Designing a nanobody against methionine–tRNA ligase

The surface of methionine–tRNA ligase that this nanobody covers is a patch of strands and loops. Two neighboring phenylalanines lie among aliphatic and charged side chains, and a polar loop runs beside them.

Target sequence: MEISFEEFKKVEMKVGQIIDVQEIPGSKNLYKLIVDFGEEKREAISGIKGYYTKDELLNKKFVFVTNLERKKFFGEESQCMILAAEKDGKIVLIQPEKDIENGAIIR

Starting nanobody: QLQLVESGGGLVQAGGSMRLSCAASRNVDFDLMGWHRQAPGKQRELVAKIDSGVTDYADSVKGRFTISRDNTKNTVYLQMNSLKVEDTAVYYCAALNIRLREQYWGQGTQVTVSS

Predicted structure:
């Protein structure tokens, strides 16, 4: 199903830098990511622990959706969502092709 | 797409034990499963969670409550021992599918601990 450009524009995406990676007690697959967008920081709950180590994530820049409804997942608030590509069981995070400042808008 | 049905609640004397069950309508091996509770006039609070055998508990129930699951029955249990009046609440089963960003809830089961 095709979407309009106006529908696409409703999704806000920004470059964020992961500045901390925390394990969540009682969860095998979840990280809590602290993400710096320049003028603000946000938390993301992500199921990428089995695919990425803390060292592979820390201080790296990735693409995040920043305007999903904020929800608590088992008491942890998720304030943005890291984007990933998935195919045949592989999970790969999405980064800017060249370096760019935190908070850069994805359009 | 996921239904959760709690059972096993009721009235129990302080110091007693009770086991709650949560039956899931599909395989939940890869979901984060847990129990929350809501006492009258209070916000719903996390009690226990389990993800592939890894468990965590609220401080108020550590050593007294045990979460477990039987994957052959798609069922999660909460064994509650040494019950206190403060444990009186509606207990809700929850499941989190992080890929779908969906948290599913049961309808709840009442646990009443009398002194």
């Amino acid at each position: 199903m095709e979407i309009s450009f106006e529908e696409f524009k409703k999704v806000e995406m920004k470059v964020g830098q992961i500045i901390d990676v925390q394990e969540i007690p009682g969860s095998k697959n979840l990280y809590k990511l602290i993400v710096d967008f320049g003028e603000e920081k946000r938390e993301a709950i992500s199921g990428i622990k089995g695919y990425y180590t803390k060292d592979e994530l820390l201080n790296k820049k990735f693409v995040f959706v920043t305007n999903l409804e904020r929800k608590k997942f088992f008491g942890e608030e998720s304030q943005c969502m890291i984007l990933a590509a998935e195919k045949d069981g592989k999970i790969v995070l999405i980064q800017p092709e060249k370096d760019i400042e935190n908070g850069a808008i994805i359009r | 797409q996921l239904q959760l049905v709690e059972s096993g609640g009721g009235l129990v004397q302080a110091g007693g034990s009770m086991r709650l069950s949560c039956a899931a309508s599909r395989n939940v091996d890869f979901d984060l499963m847990g129990w929350h509770r809501q006492a009258p006039g209070k916000q719903r609070e996390l009690v226990a969670k389990i993800d592939s055998g890894v468990t965590d508990y609220a401080d108020s129930v550590k050593g007294r409550f045990t979460i477990s699951r039987d994957n052959t029955k798609n069922t999660v249990y909460l064994q509650m021992n040494s019950l206190k009046v403060e444990d009186t609440a509606v207990y809700y089963c929850a499941a989190l599918n992080i890929r779908l960003r969906e948290q599913y809830w049961g309808q709840g089961t009442q646990v009443t601990v009398s002194s």

Every structure and outcome here is a model's prediction, not an experimental finding.

At the start, the binder's CDR2 lies along target residues P25 to K28, its CDR3 covers target F73, and side chains from all three CDRs and the framework surround target F74. Each design is made from the parent, meaning the best design so far, and replaces it only by improving on it. Edited positions always belong to the binder.

Design 1. The edits are L to M at position 32 and R to S at position 99. The leucine rests on target F74, while the arginine hydrogen-bonds to target Y51 and forms a salt bridge with target E86. The pair yields a binder predicted to grip the target less firmly than the parent. No reliable pose emerges. Losing the arginine's polar contacts is a plausible cause, but the edits cannot be separated.

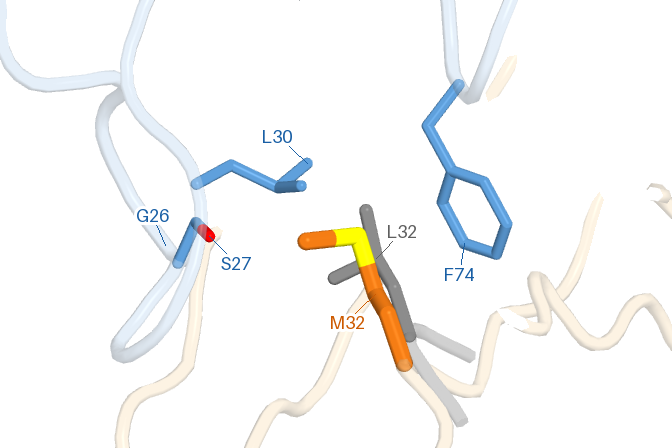
L to M at position 32, with the old side chain gray, the new one orange, and target G26, S27, L30 and F74 blue. Throughout, dashed lines are the polar contacts of just the one model drawn; the discussion ignores those that don't recur across predictions.

Design 2. A to F at position 94 comes with I to M at position 98. The alanine touches target F74, and the isoleucine target L30 and F73. What happens to predicted binding is that it goes down. The binder's placement is uncertain, though a ring may be too large for the alanine's space.

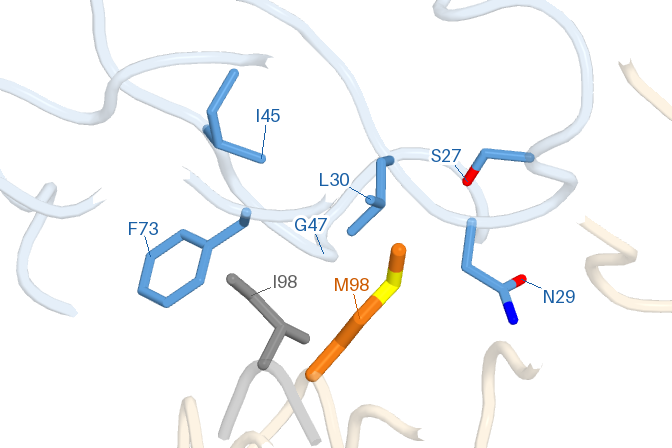
I to M at position 98, laid onto the parent's pose near target L30, I45 and F73.

Design 3. The edit is R to W at position 101, where the CDR3 arginine lies against target L68, F73 and M81. When it is modeled, the complex is stabilized, and this design becomes the parent. The tryptophan keeps those contacts, adds target K71, S78 and C80, and hydrogen-bonds to the backbone of target E69, while its own backbone bonds to target K71. Binder I98 also reaches target I45, and binder E102 forms a salt bridge with target K71. The broad indole probably fills this largely nonpolar site better than a flexible, charged chain.

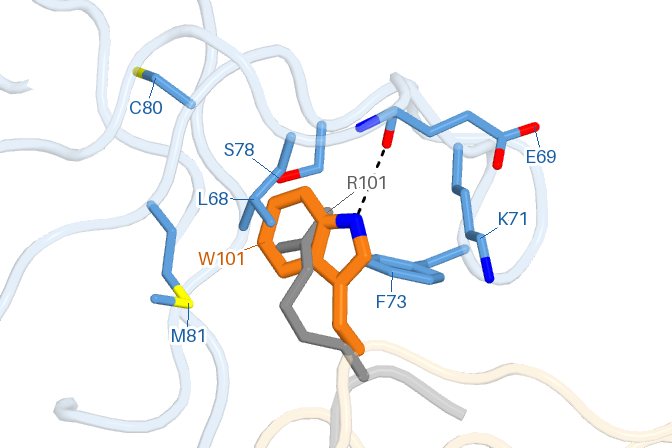
R to W at position 101, among target L68, E69, K71, F73, S78, C80 and M81.

Design 4. S to A at position 52 alters a CDR2 residue that only grazes target K28. Once it is introduced, the binder is predicted to be neither tighter nor weaker, so the parent stays. The alanine sits more fully against K28, and the hydroxyl appears dispensable.

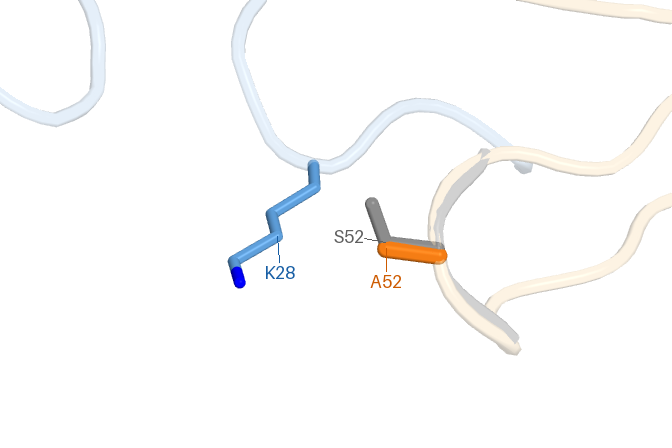
S to A at position 52, beside target K28.

Design 5. E to R at position 102 reverses the charge of the CDR3 residue paired with target K71. This yields a binder expected to grip about as firmly as the parent, which is retained. The arginine just brushes target F73, and both the salt bridge and the bond from binder W101's backbone to K71 disappear. Neither seems essential.

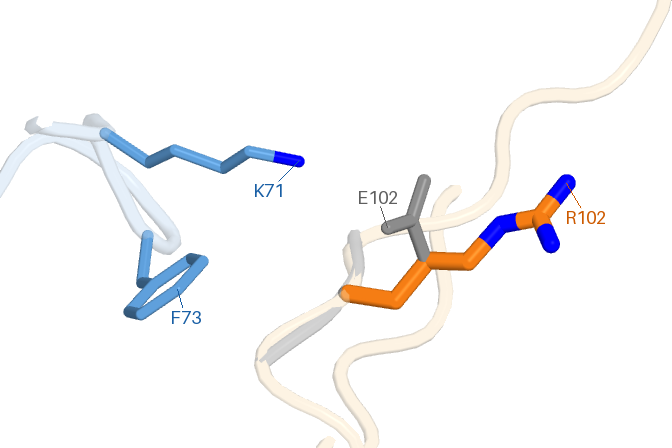
E to R at position 102, with target K71 and F73.

Design 6. K to T at position 49 accompanies E to I at position 102. The CDR2 lysine hydrogen-bonds to the backbone of target P25 and touches target G26 and F74, and the glutamate pairs with target K71. There is reason to expect that these edits make binding much weaker. No dependable pose is found. Since position 102 tolerates a charge reversal, suspicion falls on the threonine, which lacks lysine's reach and charge.

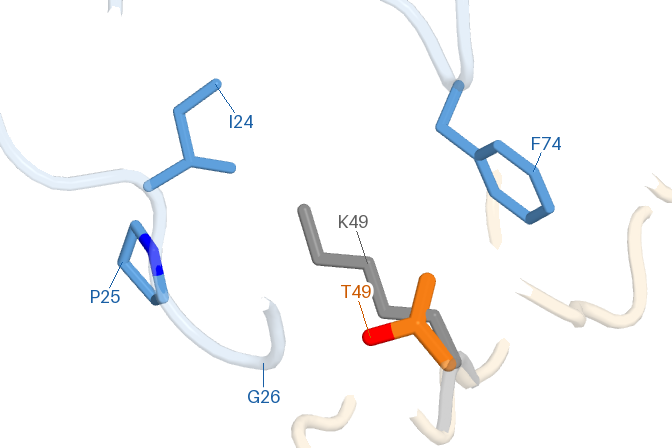
K to T at position 49, laid onto the parent's pose near target I24, P25, G26 and F74.

Design 7. K to M at position 49 replaces the same lysine, the partner of target P25, with an uncharged chain of similar length. What happens to computed binding is that it goes down. The methionine keeps only target F74, and the binder shifts. Binder D29 and D51 gain hydrogen bonds to target N29 and binder L32 meets target F73, but binder H36 and L46 leave F74 and D51 no longer packs against target S27. The lysine's amino group may therefore help set the binder's orientation.

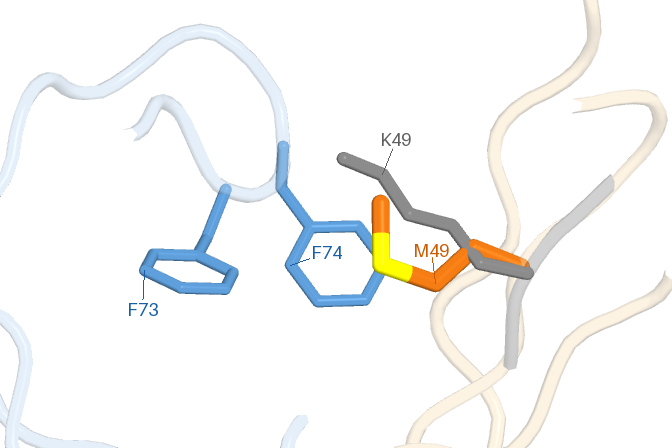
K to M at position 49, with the parent laid onto the new pose near target F73 and F74.

Design 8. R to Y at position 99 exchanges the CDR3 partner of target Y51 and E86 for an aromatic residue. When it is modeled, the complex is greatly destabilized. The new contacts cannot be placed with confidence, but tyrosine cannot form the salt bridge, and neither can the serine of design 1.

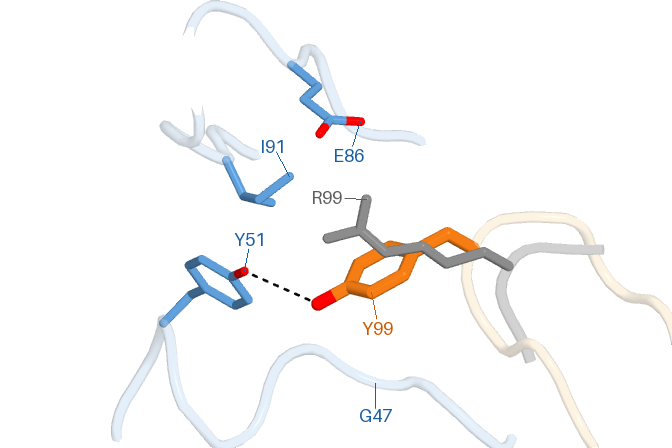
R to Y at position 99, with target G47, Y51, E86 and I91.

Design 9. The edits are L to Y at position 32 and I to V at position 98. The leucine touches target F74, and the isoleucine target L30, I45 and F73. There is reason to expect that together they make binding weaker. The tyrosine adds target S27 and L30, but the valine falls short of F73, and binder K49 loses target G26. Either the ring's bulk or the shorter chain could be responsible.

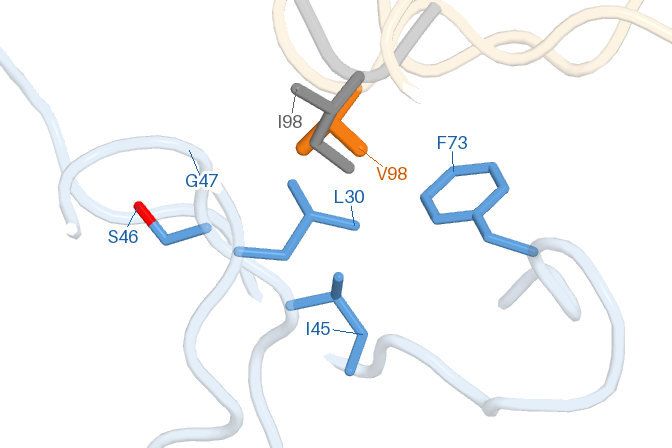
I to V at position 98, near target L30, I45 and F73.

Design 10. L to M at position 32 now comes with L to E at position 100. The first leucine, in CDR1, touches target F74, while the second, in CDR3, has no lasting target contact. Once both are introduced, the binder becomes tighter in the prediction, and it is the new parent. The methionine spans target S27, L30 and F74, binder S52 settles against target K28, and the glutamate finds no steady partner. A flexible chain may suit position 32, though neither edit can claim the gain alone.

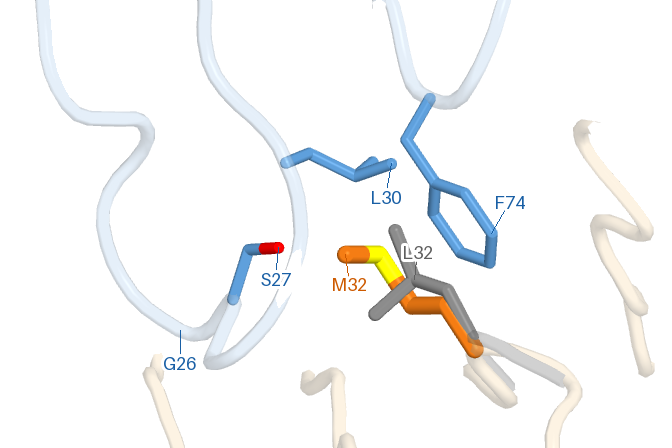
L to M at position 32, with target G26, S27, L30 and F74.

Design 11. M to I at position 32 puts a branched chain where methionine meets target S27, L30 and F74. This yields a binder predicted to grip less firmly than the parent. The isoleucine keeps L30 and F74 but misses S27, suggesting that methionine's reach and slender shape are useful.

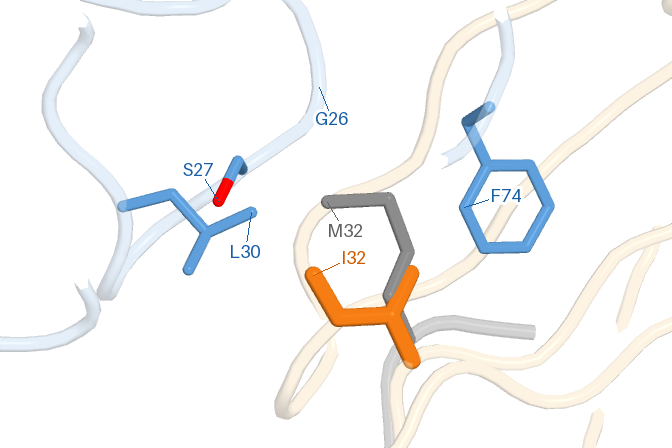
M to I at position 32, with target G26, S27, L30 and F74.

Design 12. K to E at position 49 reverses the charge that sits by the backbone of target P25 and the ring of target F74. Predicted binding goes down sharply, and no trustworthy pose remains. Glutamate cannot donate lysine's hydrogen bond, and all three replacements are consistent with a need for a long, positive donor.

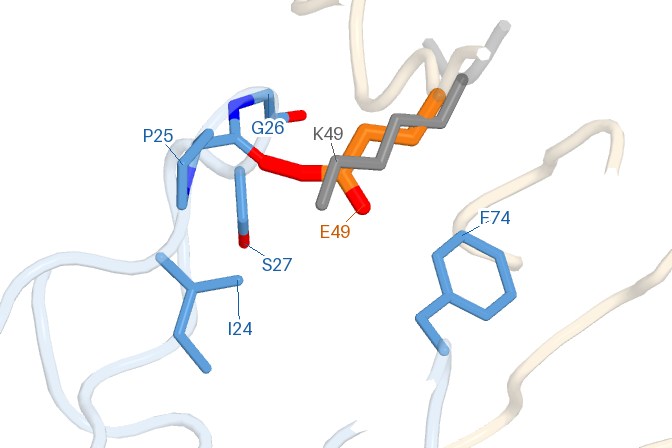
K to E at position 49, near target P25, G26 and F74.

Design 13. D to M at position 31 changes a CDR1 residue with no consistent target contact. When it is modeled, the complex is stabilized, and the edit is carried forward. The methionine has no consistent contact either, so the interface does not explain the gain.

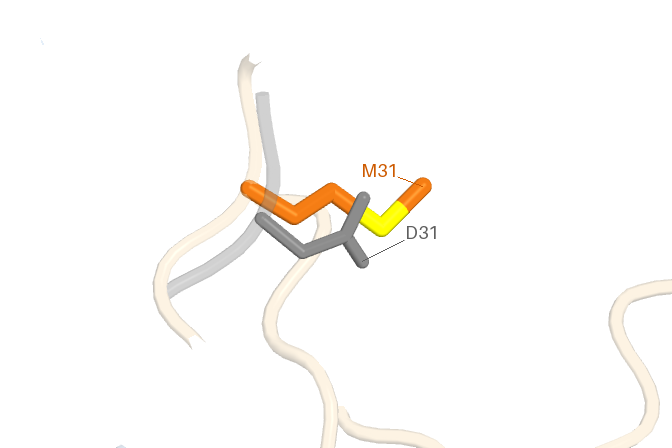
D to M at position 31, with no target residue close enough to draw.

Design 14. A to V at position 94 is paired with W to F at position 101. The alanine touches target F74, and the tryptophan fills the site around target L68, K71 and M81. There is reason to expect far weaker binding. The valine still touches F74, but the phenylalanine meets target I45, S46 and F73, giving up most of the tryptophan's site and its hydrogen bonds. Binder I98 loses I45 and F73, and binder E102 its salt bridge. The smaller ring probably contributes, although crowding by valine may too.

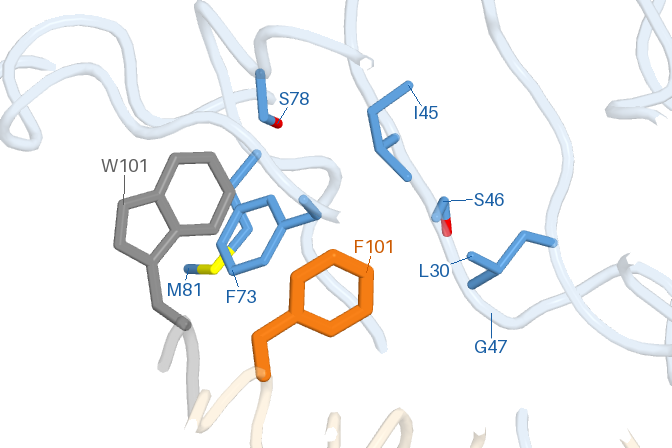
W to F at position 101, near target I45, S46, F73, S78 and M81.

Design 15. D to Q at position 56 neutralizes a CDR2 residue resting on target P25. Once it is introduced, the modeled binder is neither tighter nor weaker, and the parent stays. The glutamine still rests on P25, and binder K49 regains target G26. The negative charge seems unimportant.

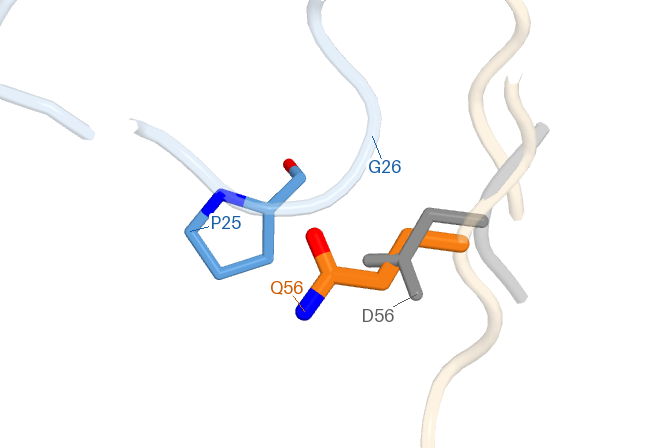
D to Q at position 56, beside target P25 and G26.

Design 16. T to V at position 55 swaps a hydroxyl for a methyl on a CDR2 residue that skims target G26. This yields a binder predicted to grip about as firmly, so the edit is not kept. The valine is equally peripheral, which likely explains the tolerance.

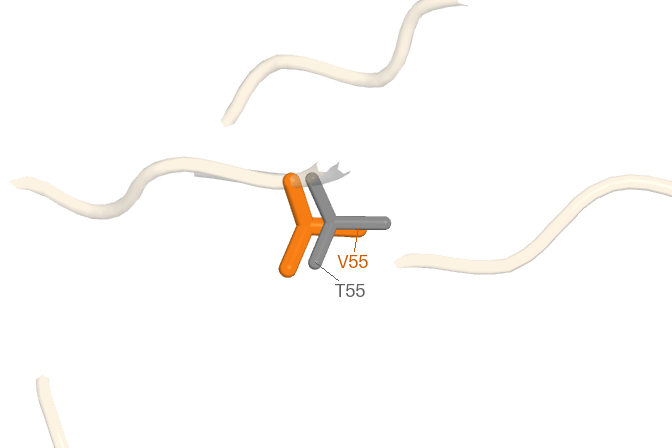
T to V at position 55, with no target residue close enough to draw.

Design 17. A to Y at position 94 enlarges the CDR3 side chain against target F74. What happens to predicted binding is that it falls steeply. The tyrosine touches F74 and hydrogen-bonds to its backbone, but binder Q103 loses both of those same interactions. The ring apparently displaces a useful neighbor, and crowding would also fit designs 2 and 14.

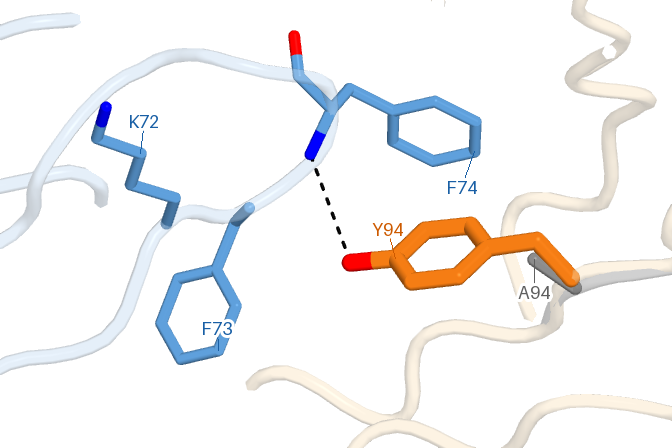
A to Y at position 94, with target K72, F73 and F74.

Design 18. D to L at position 51 comes with T to A at position 55. The CDR2 aspartate hydrogen-bonds to target S27 and N29 and to the backbone of target K28 and N29, while the threonine hardly meets target G26. When the pair is modeled, the complex is severely destabilized. The pose is unresolved. Leucine's side chain cannot make those bonds and position 55 tolerates valine, so losing the aspartate is the likelier cause.

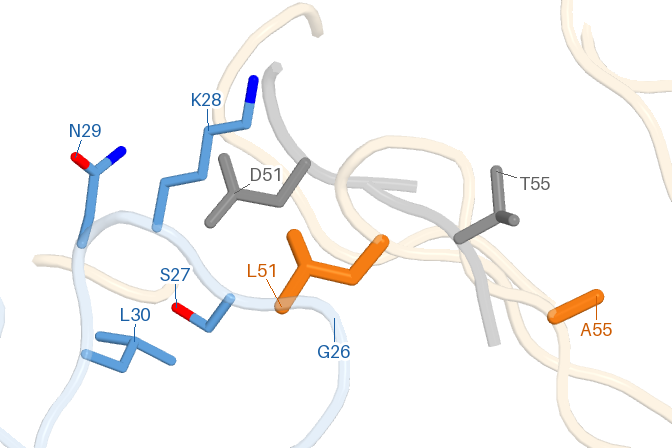
D to L at position 51 and T to A at position 55, along target G26 to L30.

The best design overall is design 13, which carries D to M at position 31, L to M at position 32, L to E at position 100 and R to W at position 101. Its predicted binding is far better than that of the start, and its interface is modeled with moderate confidence.

Final nanobody: QLQLVESGGGLVQAGGSMRLSCAASRNVDFMMMGWHRQAPGKQRELVAKIDSGVTDYADSVKGRFTISRDNTKNTVYLQMNSLKVEDTAVYYCAALNIREWEQYWGQGTQVTVSS

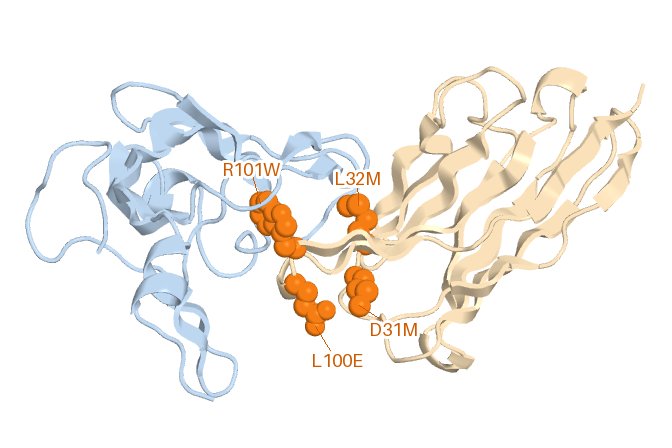
The final complex, with the target pale blue, the binder pale orange, and side chains that differ from the start as orange spheres.

The predictions favor a binder that encloses target F73 and F74 while hydrogen-bonding to the neighboring loop. Around the rings, they favor tryptophan at binder position 101, a flexible methionine at 32 and a small alanine at 94, supported by binder H36, L46, L96, I98 and Q103. Along the loop, they favor lysine at 49 as a donor to target P25, and probably aspartate at 51 as an acceptor for target S27 to N29. Arginine at 99 is also worth keeping, although its contacts are not among those of the final interface, and methionine at 31 helps for no evident reason.

Binder positions 52, 55, 56 and 102 tolerate the single edits tried. The predictions argue against adding bulk at 94, putting isoleucine at 32, or replacing the positive side chains at 49 and 99. On the weaker evidence of paired edits, they also discourage a smaller ring at 101 and a nonpolar residue at 51.